# Minibinder design review: a Cyperoideae LOB domain-containing protein

The target was a LOB domain-containing protein from Cyperoideae.

Target sequence: MGSELPCAACRLLHRKCSPDCILAPYFPADQPNKFVIVHKVFGASNVAKMLQILADATREDAVKSLVYEANARLRDPIYGCTSTISYLQGCIQQLQSQLKSTQDQVIESQEQNNLLLQVYKEMSRTDSSSINRSFISTTVYQTASMESCHIYNK

Starting binder sequence: MSSRYRSYIELLREYGSPNRHLKIMAVIDIALDLVSGSISREEAIRLASEAGITAERRREGGEERLVFRLRFPDEESVFEVR

Modelled complex:
Amino acid sequence: MGSELPCAACRLLHRKCSPDCILAPYFPADQPNKFVIVHKVFGASNVAKMLQILADATREDAVKSLVYEANARLRDPIYGCTSTISYLQGCIQQLQSQLKSTQDQVIESQEQNNLLLQVYKEMSRTDSSSINRSFISTTVYQTASMESCHIYNK
Amino acid sequence: MSSRYRSYIELLREYGSPNRHLKIMAVIDIALDLVSGSISREEAIRLASEAGITAERRREGGEERLVFRLRFPDEESVFEVR
Repeated sequence: MGSELPCAACRLLHRKCSPDCILAPYFPADQPNKFVIVHKVFGASNVAKMLQILADATREDAVKSLVYEANARLRDPIYGCTSTISYLQGCIQQLQSQLKSTQDQVIESQEQNNLLLQVYKEMSRTDSSSINRSFISTTVYQTASMESCHIYNK
Repeated sequence: MSSRYRSYIELLREYGSPNRHLKIMAVIDIALDLVSGSISREEAIRLASEAGITAERRREGGEERLVFRLRFPDEESVFEVR
């Protein structure tokens, strides 16, 4: 019974779904919104042409990307997915810079701890109070400012 | 469909991104322009190379095809244009 139902694409296009329909494997009848979005953004003829020029093994991945891009273009008709990806890449670069800065602060703190241990050893070894005060120095650790990344929800 | 592969290529080049979606969309757009005659096979190969996508000619049954190889850290995907 269900094997003779038109796929979501043929249902939307109001046409008979043949057994060799190129759209049917990727737009099943139980996922109607999948083809609606892709049809609105790309058009049925372009989707079919796209699948025809691709080897069978690559078509599923191509359809997944088309669905993703169609959704992105509904939210951002001019830039589609590229505005969001560019923003997230910028956030990644900011986080990587913050990570590097934090790693440098850890190294600096470790060096300061080593200096404090040297001072402690020097004070523990001497019975006299003569301690070179330039040798006893501490650097105030600066807390790194953390910048947040923002993702638009519209 | 518009020729958006230039913006996809720019993101792939600028950030060195292994983004699977950007590479797949670039290949699809390049392949559509190639089939429509808007660009030559040489131009398609050059555009793919700018996106970090290997494109090579393969002859099967007397017909030449382009095979696009998309490389990711954990896998390699092959897209073939008929």

All structures and effects on binding described here were computational predictions, not measurements.

## L22I+M25K+E80I

L22I+M25K+E80I scored far below the starting design, the first parent sequence. In the parent's second helix, L22 had rested against target I85, and M25 against target S65, L66 and E69. On the third strand, E80 had shared a backbone hydrogen bond with target A55. The variant could not be placed reliably. Partly burying a lysine may have been costly, but the mutations were not separated.

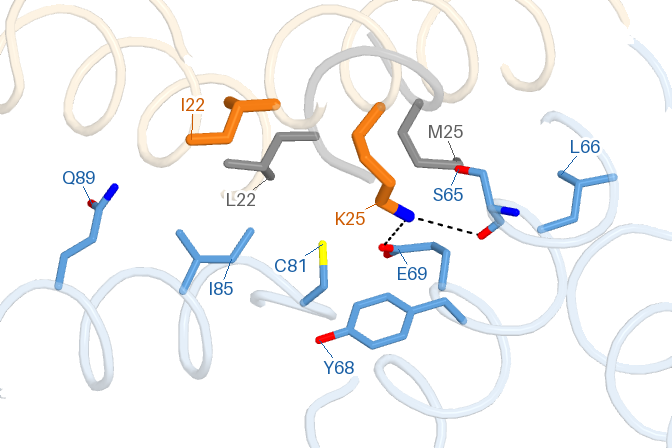
M25K and L22I near target S65, L66, E69 and I85, with old side chains in gray, new ones in orange and target residues in blue. Each close-up shows one of several predicted models, with close polar atoms joined by dashes; only those that persist from model to model count as bonds in the text.

## N19E

The N19E variant scored below the parent sequence. Binder N19, in a loop, had grazed target I85, whereas glutamate found no stable partner. Binder P18 settled against that isoleucine, and binder H21 lost its contact with target C81. A negative charge may be unwelcome beside this nonpolar spot.

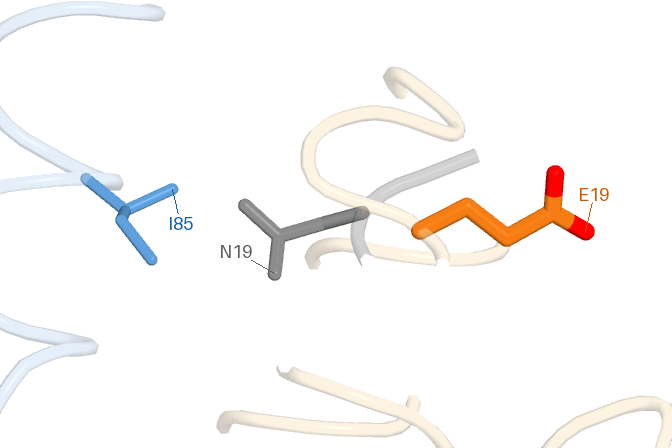
N19E beside target I85.

## N19V+E80M+R82K

N19V+E80M+R82K scored below the parent sequence. Valine kept the light contact with target I85, but the binder's C-terminus loosened. Position 80 lost its backbone hydrogen bond to target A55, and position 82 lost both a backbone bond to target I53 and a salt bridge to target D56. That loosening plausibly outweighed new packing by binder R4 and M25.

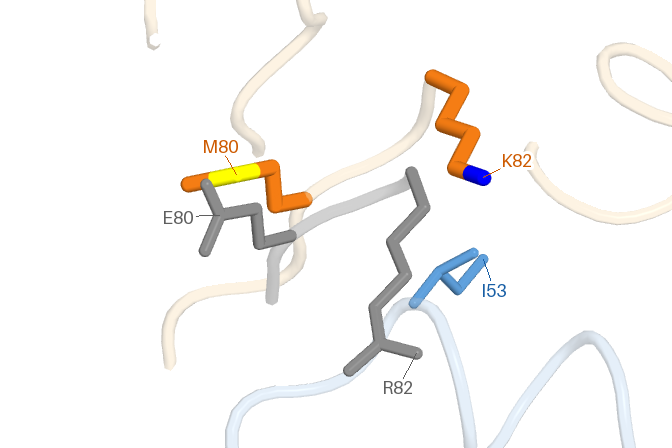
R82K and E80M near target I53, with the old binder overlaid on the new pose.

## S7Y+H21K+I28Y

Together, S7Y+H21K+I28Y scored far below the parent sequence. Binder S7 had only brushed target T82, but H21 had hydrogen-bonded to target S65 and E69, and I28 had nestled among target M50, A62 and L66. No dependable binding arrangement emerged. Lysine may have missed the histidine's bonding geometry, or tyrosine may have crowded the patch under position 28.

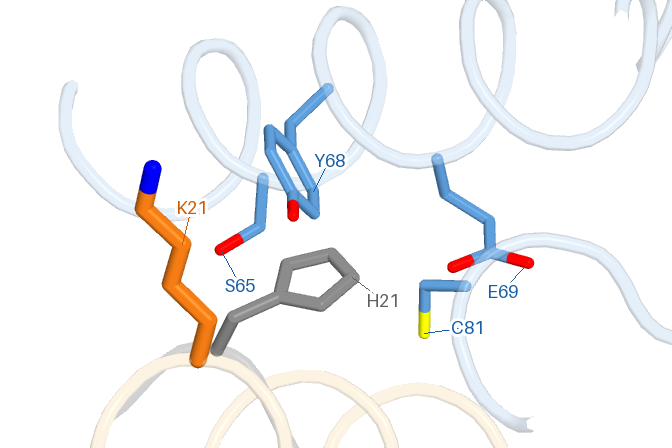
H21K overlaid on the earlier pose, with target S65, Y68, E69 and C81.

## H21I

H21I alone scored far below the parent sequence. The histidine, early in the binder's second helix, had lain against target S65, Y68, E69 and C81 while hydrogen-bonding to the serine and glutamate. Isoleucine retained only the contact with target Y68. Its side chain cannot form hydrogen bonds, which suggested that this site needed a polar partner as well as bulk.

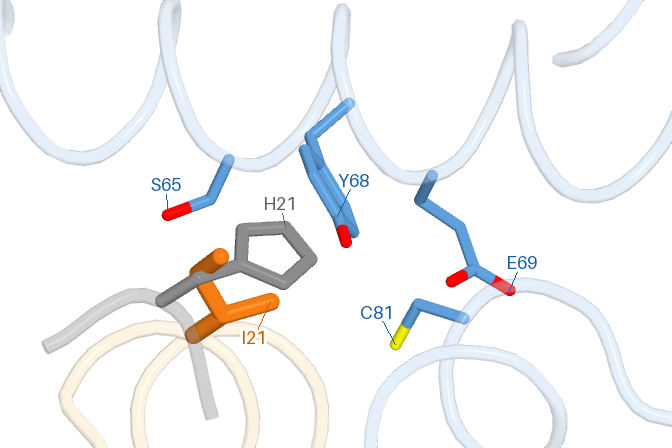
H21I among target S65, Y68, E69 and C81.

## L22E+I28A+E80M

The L22E+I28A+E80M variant fell far below the parent sequence. Its placement was too uncertain to assign contacts. L22E put a charge where leucine had covered target I85, and I28A removed most of a side chain that had reached target M50, A62 and L66. Either could have undermined the hydrophobic interface, and a cost from E80M beside target A55 was also possible.

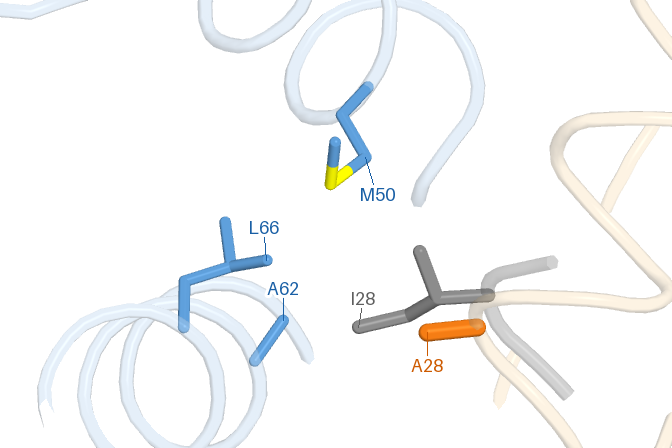
I28A overlaid on the earlier pose, with target M50, A62 and L66.

## R4I+N19V+M25H

R4I+N19V+M25H scored far below the parent sequence and gave no convincing complex. In the binder's first helix, R4 had hydrogen-bonded to the backbone of target P77 and I78, despite lying against the like-charged target R73. An isoleucine side chain could not supply such bonds. Histidine may also have fitted poorly where flexible M25 had met target L66, although no single mutation could be blamed.

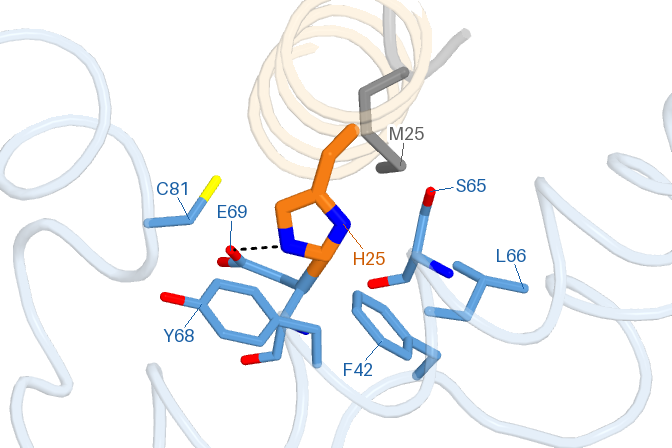
M25H with nearby target residues, including F42, S65, L66 and E69.

## M25T

M25T scored about level with the parent sequence and was not kept. Threonine touched target E69 but no longer reached S65 or L66. Binder H21 lost packing while keeping its hydrogen bonds. New contacts, from binder S3 and R4 to target Y79 and from binder L32 to target F42, may have compensated. Methionine itself therefore appeared dispensable.

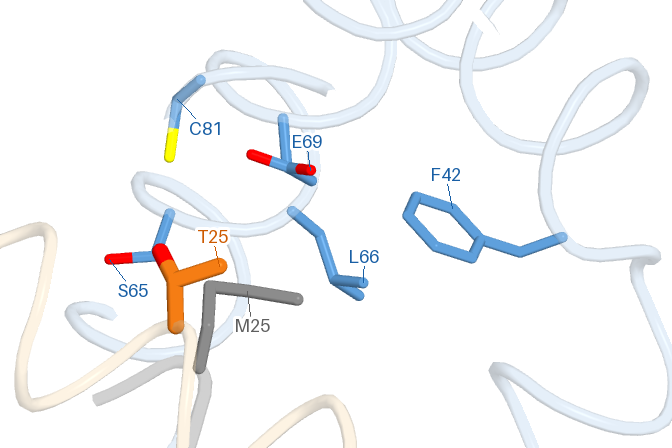
M25T near target F42, S65, L66, E69 and C81.

## E14R

E14R scored above the parent sequence and was carried forward. The glutamate in the binder's first helix had made no lasting contact, and arginine only skimmed target Q93. Elsewhere, binder Y8 gained packing against target E69. These small changes did not clearly explain the gain, though reversing the charge may have improved the helix's electrostatics or seating.

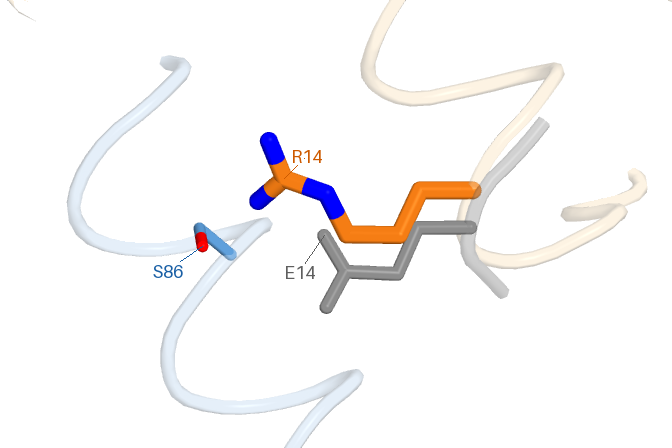
E14R shown with target S86.

## F79Q

F79Q scored below the new parent sequence. Phenylalanine on the binder's third strand had leaned on target T58, while glutamine made only glancing contact with target L54 and T58. Binder Y8 also lost packing against target E69, and binder S17 lost a hydrogen bond to target Q89. A flexible amide probably covered this surface less well than a ring.

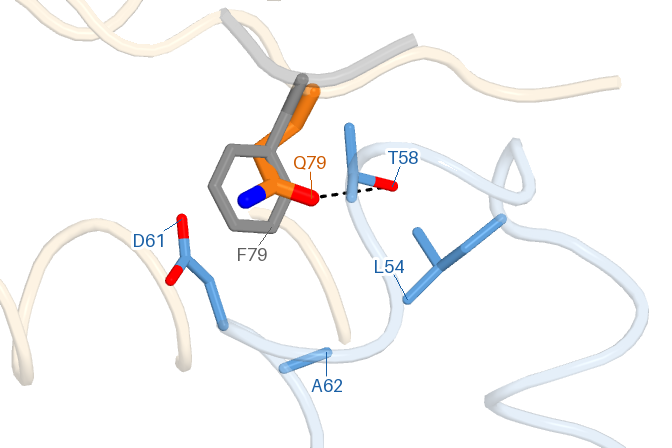
F79Q facing target L54, T58, D61 and A62.

## Y15S+N19E+R20Y

With Y15S+N19E+R20Y, the binder scored far below the parent sequence. Its Y15 had lain along target Q89 and Q93, but serine scarcely reached the former. R20Y traded a salt bridge to target D61 for a hydrogen bond and packing, and N19E again lost touch with target I85. N19E had already been unfavorable alone, and the other two mutations may have deepened the drop.

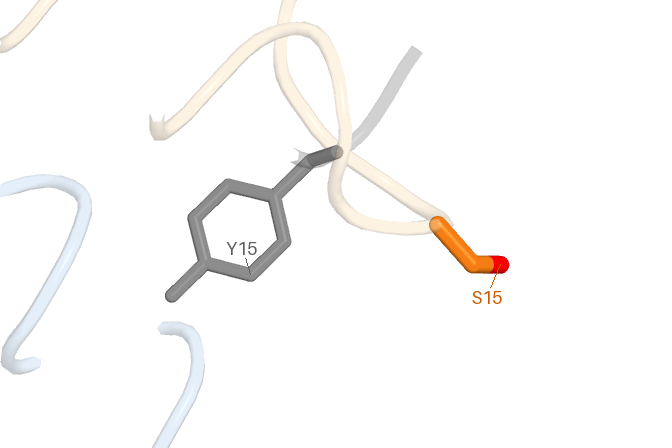
Y15S with the old binder overlaid on the new pose and no target residue near enough to draw.

## F79W

The F79W variant scored on a par with the parent sequence and was set aside. Tryptophan extended the contact from target T58 to L54, D61 and A62 as well. However, hydrogen bonds from binder S17 to target Q89 and from binder H21 to target S65 disappeared, perhaps offsetting the broader coverage.

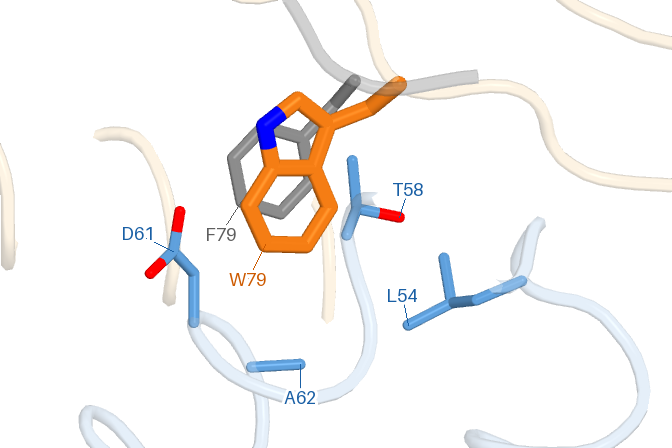
F79W facing target L54, T58, D61 and A62.

## R14N+H21S+I24H

R14N+H21S+I24H came in below the parent sequence. Binder positions 14 and 21 no longer held any stable contact, while H24 stayed against target D61 and hydrogen-bonded to target S65. The binder shifted, and its Y8 lost hydrogen bonds to target E69 and R73. The result fitted an important role for binder H21, but the favorable R14 had been removed too.

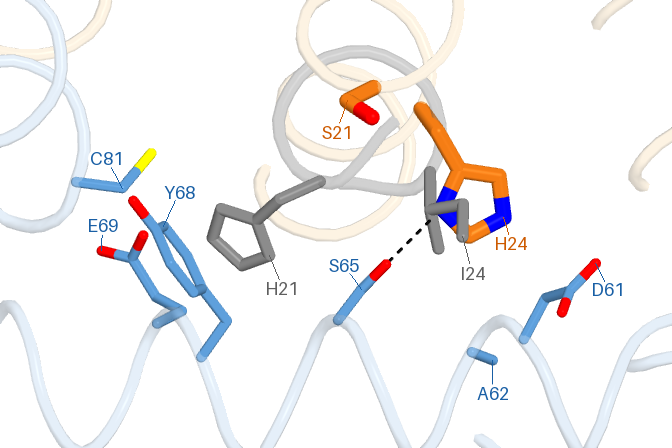
H21S and I24H near target D61, S65, Y68 and E69.

## A31W

A31W scored below the parent sequence. Alanine in the binder's second helix had just reached target I53, whereas tryptophan pressed against target K49, M50 and I53. Meanwhile, binder I28, Y8 and S17 lost interactions with target A62, E69 and Q89, respectively. The large ring may have gained its local contacts by disturbing the fit elsewhere.

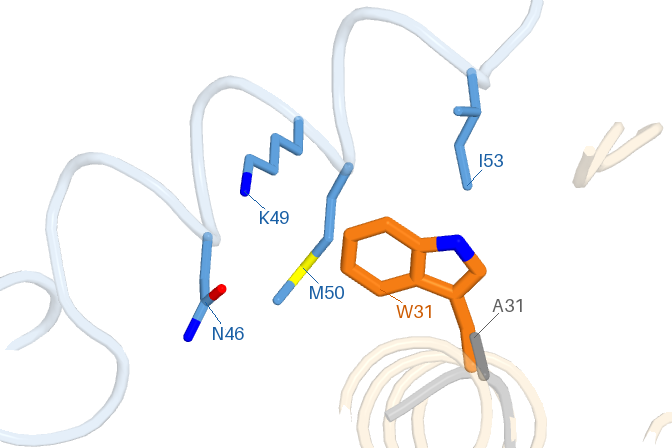
A31W near target N46, K49, M50 and I53, with the old binder overlaid on the new pose.

## S7Q+L32F+F79W

S7Q+L32F+F79W scored above the parent sequence and replaced it, retaining E14R. Unlike serine, binder Q7 reached target Y79 and hydrogen-bonded to target T82. Binder L32 had contacted target K49, M50 and I53, while F32 occupied a largely hydrophobic patch formed by target F42, N46, M50 and L66. Binder W79 again spanned target L54, T58, D61 and A62.

The gain came despite binder Y8 losing its hydrogen bonds to target E69 and R73. Since F79W alone had been neutral, the longer reach at position 7, the ring at 32, or the combination was probably responsible.

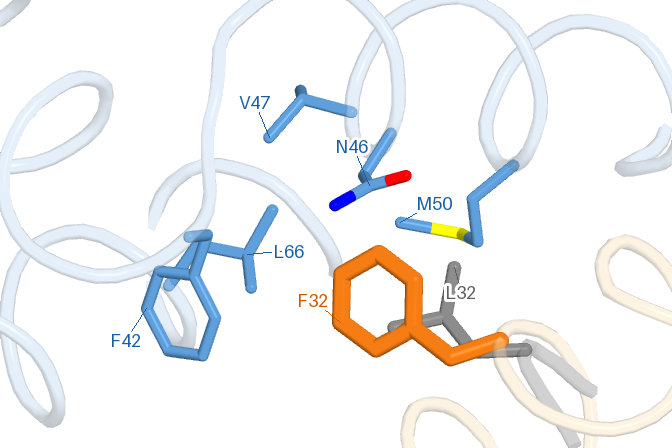
L32F among target F42, N46, V47, M50 and L66, with the old binder overlaid on the new pose.

## Q7L+M25Y+W79T

Q7L+M25Y+W79T scored far below the updated parent sequence, with no trustworthy placement on the target. Leucine could not reproduce the glutamine's hydrogen bond to target T82, and threonine offered much less surface than binder W79. Tyrosine may also have been too bulky where binder M25 had fitted against target F42, S65 and E69. Their individual costs remained unknown.

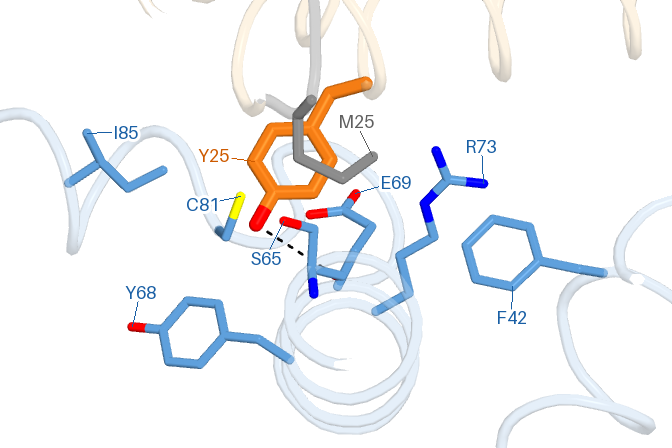
M25Y with surrounding target residues, including F42, S65, Y68 and E69.

## D29S+F32W+W79F

The D29S+F32W+W79F variant scored below the parent sequence. Binder position 29 had no consistent target contact before or after. W32 met target N46, K49 and M50 but lost F42 and L66, and the smaller ring at binder position 79 retained only target T58. Several hydrogen bonds returned elsewhere without rescuing the variant. Tryptophan may have been too large for the site of binder F32, though it was not tested alone.

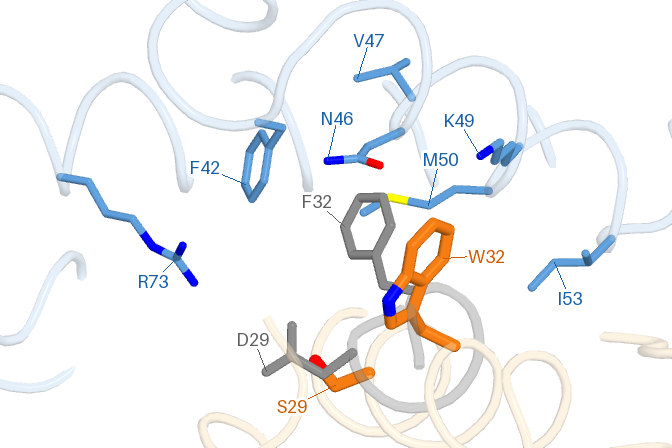
F32W and D29S with target residues including F42, N46, K49, M50 and R73.

## V81I

V81I scored about the same as the parent sequence and was not adopted. Valine on the binder's third strand had contacted target I53, and isoleucine added target L54. The site seemed to accommodate an extra carbon without benefiting from it.

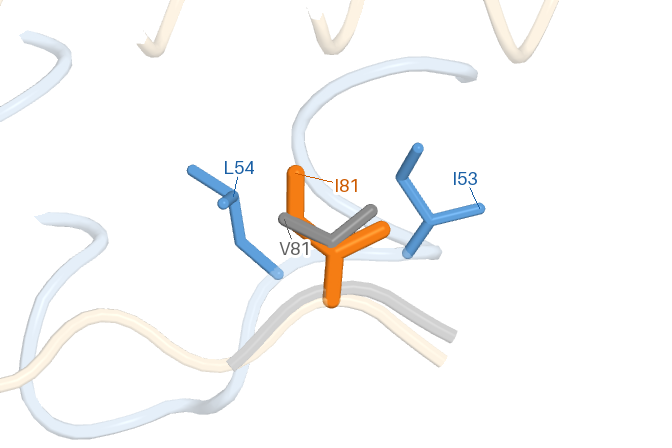
V81I beside target I53 and L54.

## V35I

V35I scored roughly even with the parent sequence, so valine stayed. At this position in the binder's second helix, isoleucine preserved the contacts with target K49 and I53 and added target M50. Binder A31 and F32 already touched that methionine, which may explain why further coverage made little difference.

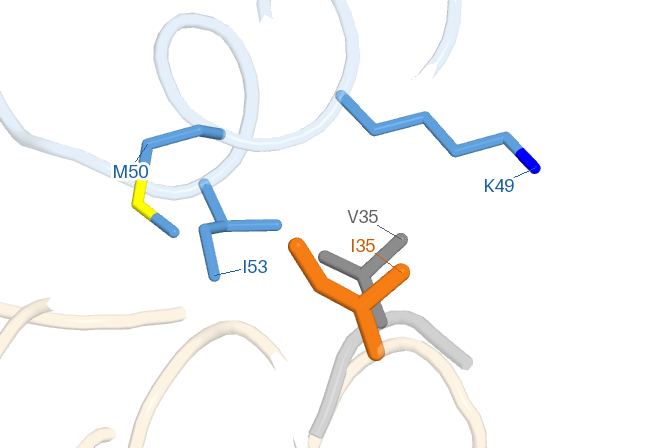
V35I beside target K49, M50 and I53.

## Final design: S7Q+E14R+L32F+F79W

The best design carried S7Q+E14R+L32F+F79W. It scored far above the starting design, and its interface was predicted with confidence.

Final binder sequence: MSSRYRQYIELLRRYGSPNRHLKIMAVIDIAFDLVSGSISREEAIRLASEAGITAERRREGGEERLVFRLRFPDEESVWEVR

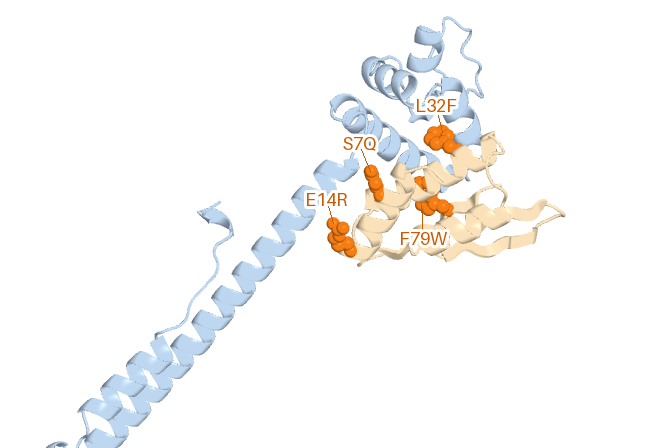
The whole final complex, with the target in pale blue, the binder in pale orange and side chains that differ from the start as orange spheres.

## What the predictions favored

Along the binder's second helix, the predictions favored polar contacts followed by a fitted hydrophobic face. Binder R20 paired with target D61, and H21 hydrogen-bonded to target E69. That histidine had the clearest support from a single mutation, although its bond to target S65 appeared optional. Binder I28 and F32 covered the patch around target F42, M50, A62 and L66, with their support coming from contacts and combined mutations. Position 31 favored alanine over tryptophan, and position 25 accepted methionine or threonine.

On the first helix, the favored binder offered hydrogen bonds from R4 to the backbone of target P77 and I78, and from Q7 to target T82. Binder L11 and Y15 lay along the target helix from T82 to Q93, and arginine was preferred to glutamate at 14. At the other flank, the predictions favored an aromatic residue at 79 against target T58, with binder E80 and R82 making backbone bonds to target A55 and I53.

The single changes to avoid were isoleucine at 21, glutamate at 19, tryptophan at 31 and glutamine at 79. Lysine, histidine or tyrosine at 25, and alanine or tyrosine at 28, appeared only in combinations that scored far below their parents, so they remained suspect. Extra contact alone at 35, 79 or 81 did not improve predicted binding.